# Interface mutations in a nanobody designed against an actinomycete response regulator

Target sequence: MLSPAVATRLMGQVRAPAREELSQREIEVLTLVARGGTNEDAAAKLFISEATVKTHLLHAYAKRGVNDRAAAVALALRRGLIELD

Starting nanobody sequence: EVQLVESGGGLVQPGGSLRLSCTASGMINGYKIWGWYRQAPGNQRELAATIRPLNRTTYADSVKGRFTISRDKNTVYLQMNSLKPEDTAVYYCHLEIKRYGRPKENYWGQGTQVTVSS

The predicted pose of the binder on its target:
Amino acid sequence: MLSPAVATRLMGQVRAPAREELSQREIEVLTLVARGGTNEDAAAKLFISEATVKTHLLHAYAKRGVNDRAAAVALALRRGLIELD
Amino acid sequence: EVQLVESGGGLVQPGGSLRLSCTASGMINGYKIWGWYRQAPGNQRELAATIRPLNRTTYADSVKGRFTISRDKNTVYLQMNSLKPEDTAVYYCHLEIKRYGRPKENYWGQGTQVTVSS
Repeated sequence: MLSPAVATRLMGQVRAPAREELSQREIEVLTLVARGGTNEDAAAKLFISEATVKTHLLHAYAKRGVNDRAAAVALALRRGLIELD
Repeated sequence: EVQLVESGGGLVQPGGSLRLSCTASGMINGYKIWGWYRQAPGNQRELAATIRPLNRTTYADSVKGRFTISRDKNTVYLQMNSLKPEDTAVYYCHLEIKRYGRPKENYWGQGTQVTVSS
């Protein structure tokens, strides 16, 4: 039977993520969405397109080995890589 | 390796203004918190101001309303207005960088002297 450590590796580490740091823009987008902002809200705040916001989120997901915005935001907050307020 | 170089200190009369600058070389990606700290003779170093992503700022009560921290690319500024003799200190630029899976990194400048005297 799988141990918790092995199960975590099978579920999350089959494709080991790149350990690149989030760029300044990726941090800004994640912070805005962590505060409850939509892609439209973040695009308006940062003066960029919604498509560009989505690209930043996809890059952040890849850098952190996660598949959605909630997981990316949770990981970044847990690790102190973004801050609310 | 990140290096911080400060400038803009000097001697000024009470009520005067100075603008400090701090430029980083060797910058790396990460969550960056810039700060200005100051240390008067015989005292502990104390925080004056910080700036975080999305230009979120904080100020010590003693400088609030008189000092303004701002940032442009790899340079942080401290605009100091209405200077008082009690603002006399060595001012240090500070940069904290948080990176995934690594310990926090802290970088300090050499310090620049600000003297407020008649």

The target is a two-component system response regulator from Actinomycetes, possibly a single domain of it. The site combines a helical face (Ile27, Glu28, Thr31, Leu32, Arg35), the loop around Glu21, the helical residues Arg64 and Arg79, and a partly hydrophobic, partly acidic tail (Leu81 to Asp85). All three complementarity-determining regions (CDRs) of the nanobody touch it.

All structures and binding effects described here are computed, and none has been tested experimentally. Numbering is sequential along each chain rather than by an antibody scheme. Every mutation is in the binder, and each mutant is built on and compared with the template, the best design up to that point.

## CDR1 and its neighbors at the target's tail

Y31F and R52G are made together. Binder Tyr31 rests against target Ile27, Leu81, Ile82 and Glu83, while Arg52 in CDR2 forms a salt bridge with that same glutamate. The predicted verdict on the pair is reduced binding. The mutant has no reliably modeled pose. Losing a long, positive side chain beside the acidic tail may be responsible, but the two effects cannot be separated.

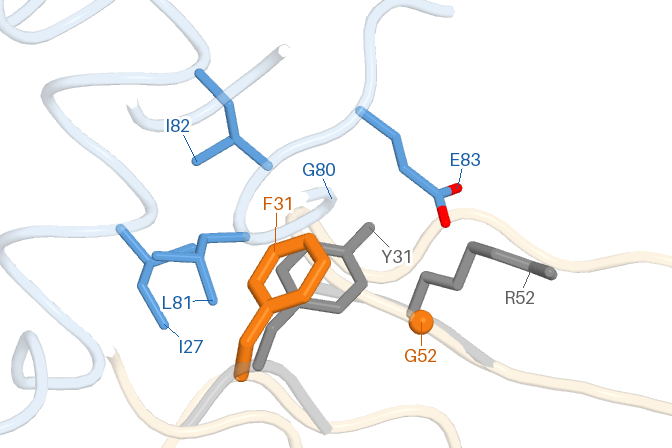
Y31F and R52G are overlaid on the template's pose near target Ile27 and Gly80 to Glu83, with old side chains gray, new ones orange and target residues blue. Dashes in these pictures mark polar contacts in a single prediction; some don't hold up in repeat predictions, and the text doesn't count them.

Y31F is next paired with Y100F, removing a hydroxyl from each ring. In CDR3, Tyr100 lies against target Arg64, Leu75, Arg79 and Leu81, and its backbone hydrogen-bonds to Glu21. Predicted affinity stands about level with that of the template, which is retained. Binder Phe100 keeps the packing without the hydrogen bond, and Phe31 shifts to target Gln24. New CDR1 hydrogen bonds to target Leu22 and Gln24 may offset the losses, which include a salt bridge from binder Lys98 to target Glu83.

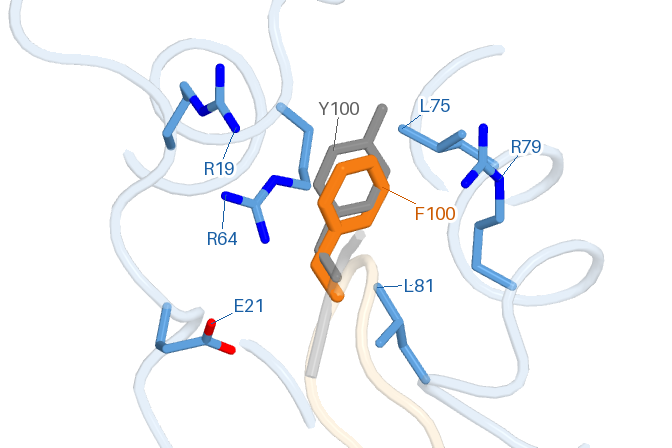
Y100F is shown with target Glu21, Arg64, Leu75, Arg79 and Leu81.

I33D replaces a CDR1 isoleucine that only grazes target Glu83. The I33D mutant is predicted to lose affinity. Its placement is uncertain, but repulsion between the new carboxylate and the acidic tail is a plausible cause.

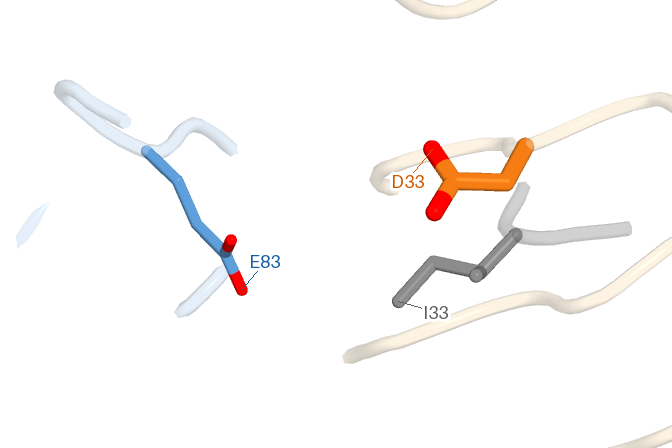
I33D is shown beside target Glu83.

Y31L and N55D alter the binder tyrosine lying on target Ile27 and the tail, along with a CDR2 asparagine that has no persistent contact. The binder with both is predicted to outbind the template and takes its place. Binder Leu31 keeps the contacts with target Leu81, Ile82 and Glu83, while Asp55 remains unengaged. Hydrogen bonds appear from binder Gly30, Lys32 and Leu54 to target Leu22, Gln24 and Glu28, respectively, although binder Arg56 releases target Asp85. The smaller leucine may let the loops settle closer, but this mutant does not isolate its role.

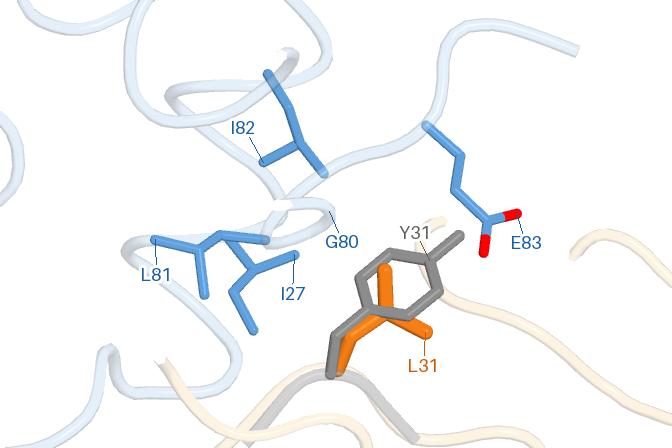
Y31L is shown with target Ile27 and Gly80 to Glu83.

## CDR2 and CDR3 against the helices

L54I changes a CDR2 leucine that sits on target Glu28, Thr31 and Leu32 and bonds to Glu28 through its backbone. Incorporating L54I is expected to boost affinity, and the mutation is carried forward. Ile54 touches only target Glu28 and Leu32, without the hydrogen bond. Elsewhere, binder Arg56 regains its bond to the backbone of target Asp85, binder Asn29 reaches target Leu22, and binder Lys32 loses its bond to target Gln24. Branching nearer the backbone may reseat the loops favorably, since the local contacts alone do not explain the gain.

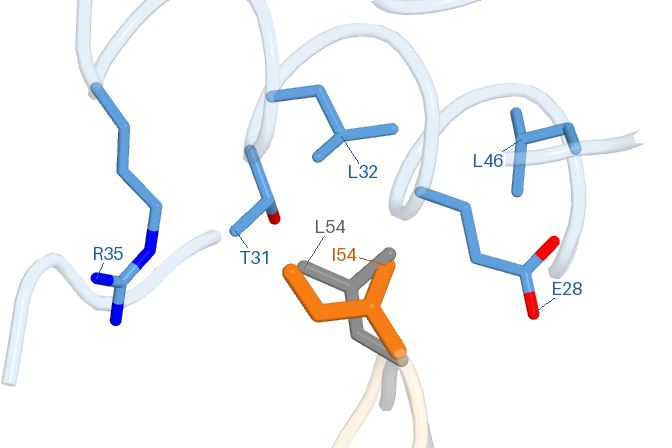
L54I is shown with target Glu28, Thr31, Leu32 and Arg35.

Y100F, now made alone, removes the hydroxyl from the ring lying among target Arg64, Leu75, Arg79 and Leu81. Following this mutation, the nanobody is predicted to bind more weakly. Phe100 preserves the backbone bond to target Glu21 but no longer meets Leu75. A polar ring tip may suit the nearby arginines, a preference that Y31F or the different template could have masked earlier.

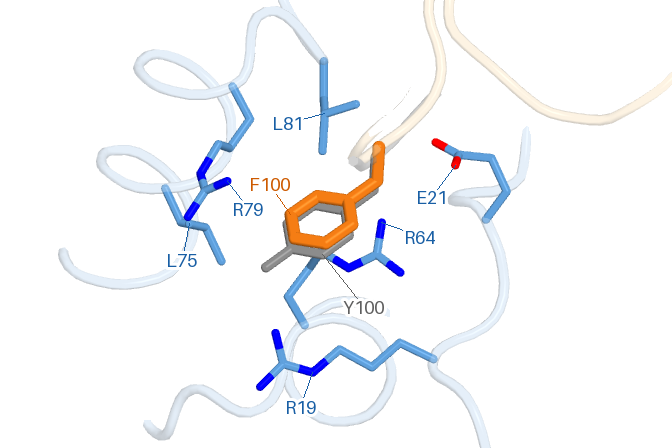
Y100F is shown amid target Arg19, Glu21, Arg64, Leu75, Arg79 and Leu81.

## Across the three binding loops

G30E and R52N affect both sides of the site. Binder Gly30 shares a backbone hydrogen bond with target Leu22, and binder Arg52 pairs with target Glu83. The computed verdict is greatly reduced binding. No dependable pose emerges. Glutamate may crowd the target loop or repel its Glu21, while asparagine, like glycine before it, removes charge and reach from binder position 52.

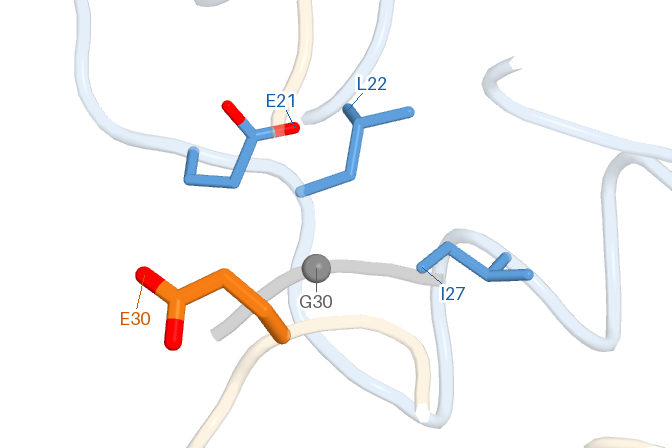
G30E is overlaid on the template's pose near target Glu21, Leu22 and Ile27.

L31I comes with R56L. In this template, binder Leu31 touches target Ile27, Leu81 and Glu83, while binder Arg56 bonds to the backbone of target Asp85 and lies against the like-charged Arg35. Predicted affinity stands far below that of the template. The complex cannot be modeled with confidence. Any relief of charge repulsion is apparently outweighed, perhaps by the lost hydrogen-bond donor or by a poor fit of isoleucine.

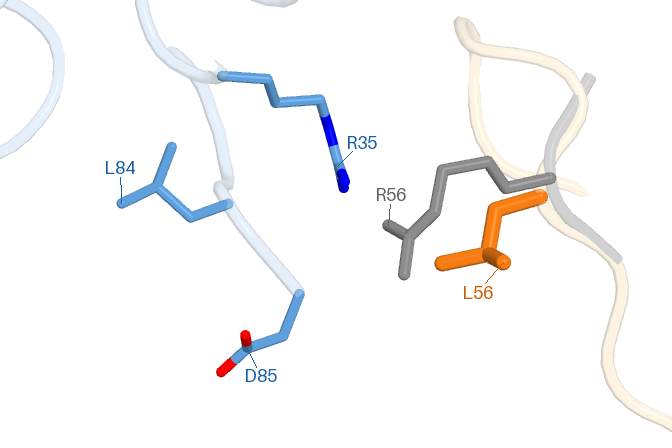
R56L is overlaid on the template's pose near target Arg35, Leu84 and Asp85.

E96Y replaces a CDR3 glutamate that makes no lasting contact with the target. The mutant gains affinity in the model and becomes the template. Tyr96 also stays off the target, while binder Ile54 picks up target Thr31 and binder Lys98 loses its salt bridge to target Glu83. These contacts offer no clear explanation. Removing a negative charge may help against an acidic site, or tyrosine may support the loop's shape.

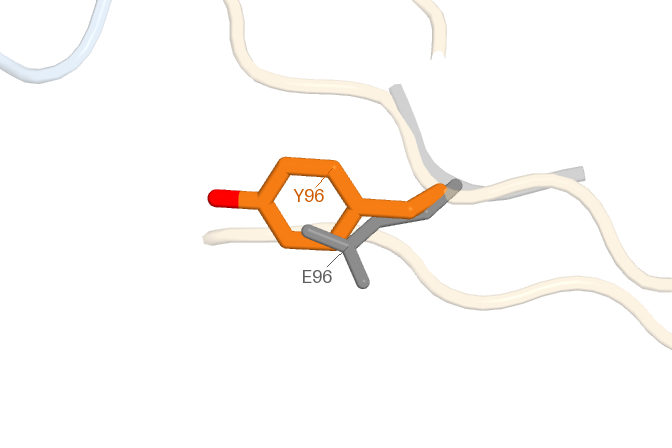
E96Y is shown with no target residue close enough to draw.

I54Y and K98Q change the binder isoleucine on target Glu28, Thr31 and Leu32 and a lysine that now merely brushes target Arg79, Gly80 and Leu81. The binder with both is predicted to underperform the template by a wide margin. It finds no well-defined position. Tyrosine may be too bulky for a helical patch that accepts leucine and isoleucine, though the lost positive charge could also matter.

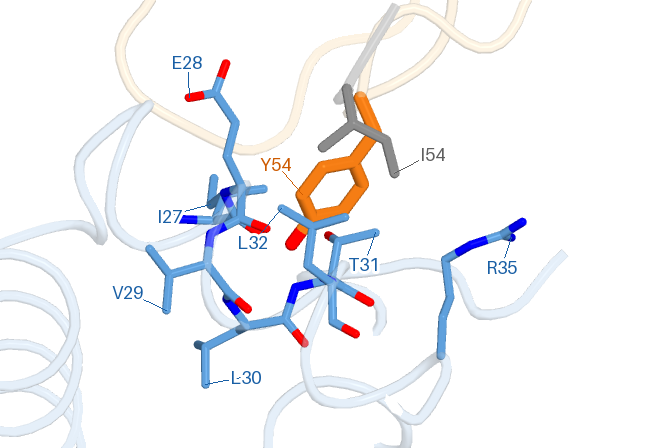
I54Y is overlaid on the template's pose near target Ile27, Glu28, Thr31, Leu32 and Arg35.

R56W and R99Q remove two binder arginines, which contact target Asp85 and Glu21, respectively. Incorporating them is expected to reduce affinity sharply. The resulting pose is too uncertain to assign contacts. Both mutations take a positive charge away from an acidic neighbor, and tryptophan adds rigid bulk, so either could contribute.

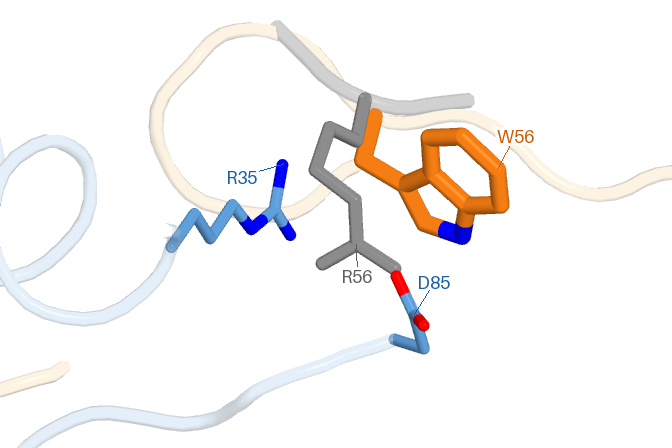
R56W is shown with target Arg35 and Asp85.

## The target's Glu21 loop and acidic tail

Y100W enlarges the CDR3 ring that currently lies against target Arg64, Arg79 and Leu81. Following the mutation, modeled binding is weaker. Trp100 retains these partners and the backbone bond to target Glu21, and it also reaches target Arg19 and Leu75. Broader contact therefore need not mean a better fit. Together with Y100F, this suggests that tyrosine offers the most suitable size and polarity of the three rings.

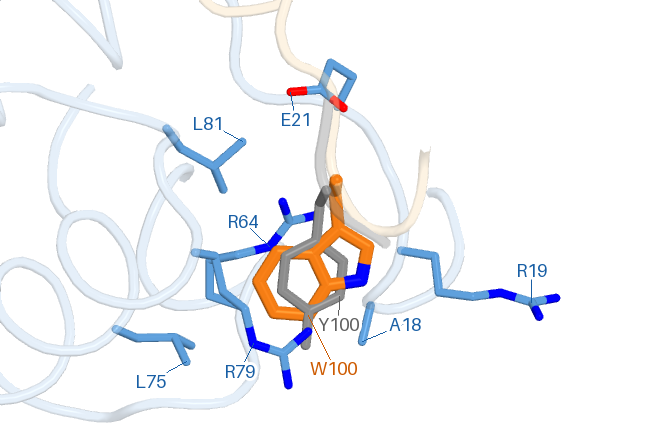
Y100W is shown with target Arg19, Glu21, Arg64, Leu75, Arg79 and Leu81.

N29Y replaces a CDR1 asparagine that lies along target Glu21, Leu22 and Ser23. The predicted verdict is much weaker binding. Tyr29 keeps only the contact with target Glu21, suggesting that a large ring cannot follow this loop as closely as a small polar side chain does.

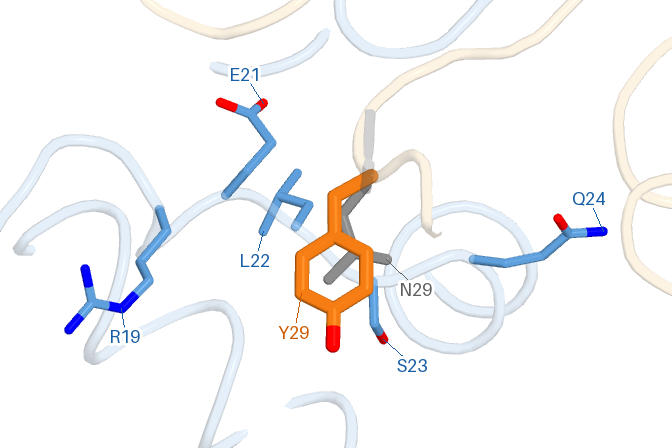
N29Y is shown with target Arg19 and Glu21 to Gln24.

L31Y restores the starting residue where binder Leu31 touches target Ile27, Leu81 and Glu83. Computed affinity after this reversion stands far below that of the template. Tyr31 adds target Ile82, but binder Gly30 loses its backbone bond to target Leu22, and binder Arg56 no longer rests on target Asp85. The ring may displace the neighboring loops. This single mutation supports a contribution from leucine to the earlier predicted gain with Y31L and N55D.

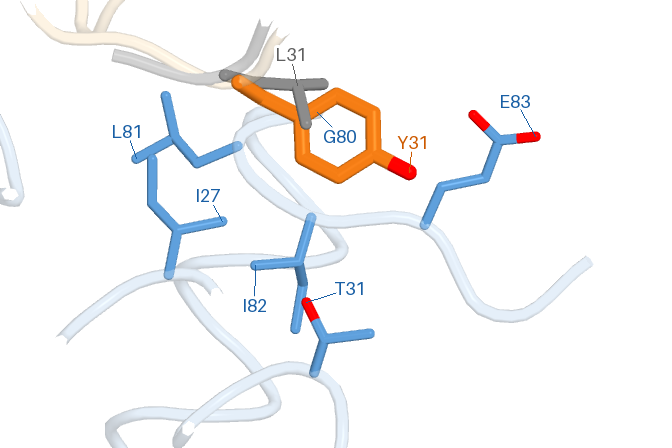
L31Y is shown with target Ile27, Thr31 and Gly80 to Glu83.

R99L substitutes a hydrophobic side chain for the CDR3 arginine lying against target Glu21. The mutant is predicted to lose affinity. Leu99 maintains that contact, and binder Tyr100 gains a hydrogen bond to target Arg79. The loss may reflect a general attraction between arginine and the target glutamate, even without a defined salt bridge.

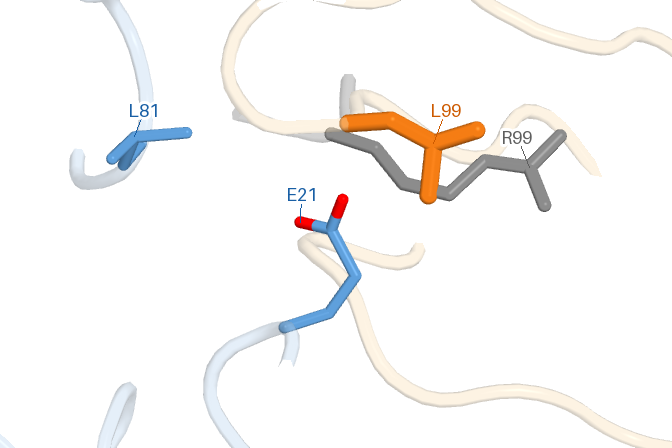
R99L is shown with target Glu21 and Leu81.

R52K keeps the charge of the CDR2 residue that forms a salt bridge with target Glu83. The binder with R52K is predicted to outbind the template, and the mutation is kept. Lys52 gives up the bridge to lie against target Asp85 and hydrogen-bond to its backbone, while binder Arg56 gains bonds to the backbone of target Glu83 and Leu84. Binder Leu31 trades target Ile27 for Ile82, and CDR1 releases target Leu22. A closer hold on the tail appears to more than compensate, so neither the salt bridge nor the bond from binder Gly30 seems indispensable.

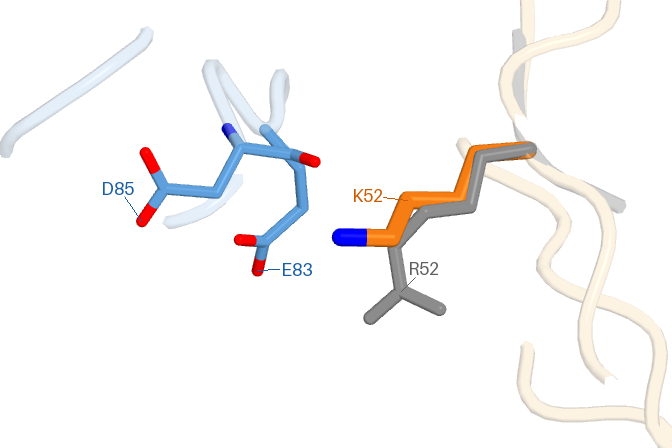
R52K is shown with target Glu83 and Asp85.

## The interface as a whole

The best design carries Y31L, R52K, L54I, N55D and E96Y. It has a confidently modeled interface and is predicted to bind far better than the starting nanobody.

Final sequence: EVQLVESGGGLVQPGGSLRLSCTASGMINGLKIWGWYRQAPGNQRELAATIKPIDRTTYADSVKGRFTISRDKNTVYLQMNSLKPEDTAVYYCHLYIKRYGRPKENYWGQGTQVTVSS

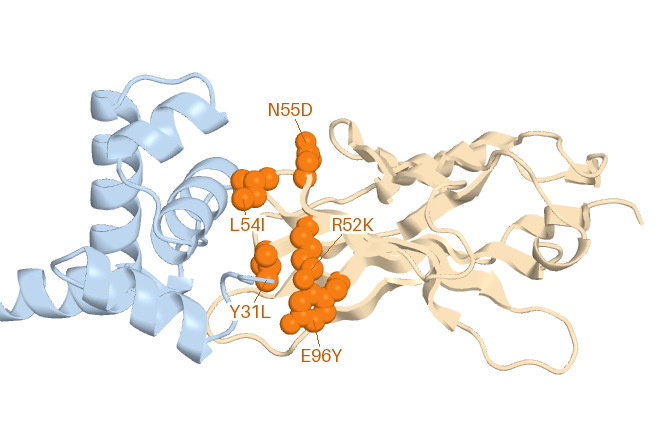
The final complex is shown with the target pale blue, the binder pale orange and the side chains that differ from the start as orange spheres.

The predictions favor a binder that meets this target's hydrophobic patches with medium-sized aliphatic side chains: Leu31 against target Leu81 and Ile82, and Ile54 against target Glu28, Thr31 and Leu32. Binder Pro53, which is never varied, covers target Ile27. At binder position 100, tyrosine is preferred to phenylalanine or tryptophan against target Arg64, Arg79 and Leu81.

Around these contacts, the models favor long, positive side chains, with Lys52 and probably Arg56 donating hydrogen bonds to the backbone of the target's tail, and Arg99 beside target Glu21. Away from direct contact, binder position 96 does better with tyrosine than glutamate. The predictions disfavor tyrosine at binder positions 29 and 31, aspartate at 33 and leucine at 99. Glutamate at 30, tyrosine at 54 and uncharged residues at 52 or 56 also appear best avoided, although that evidence comes only from double mutants.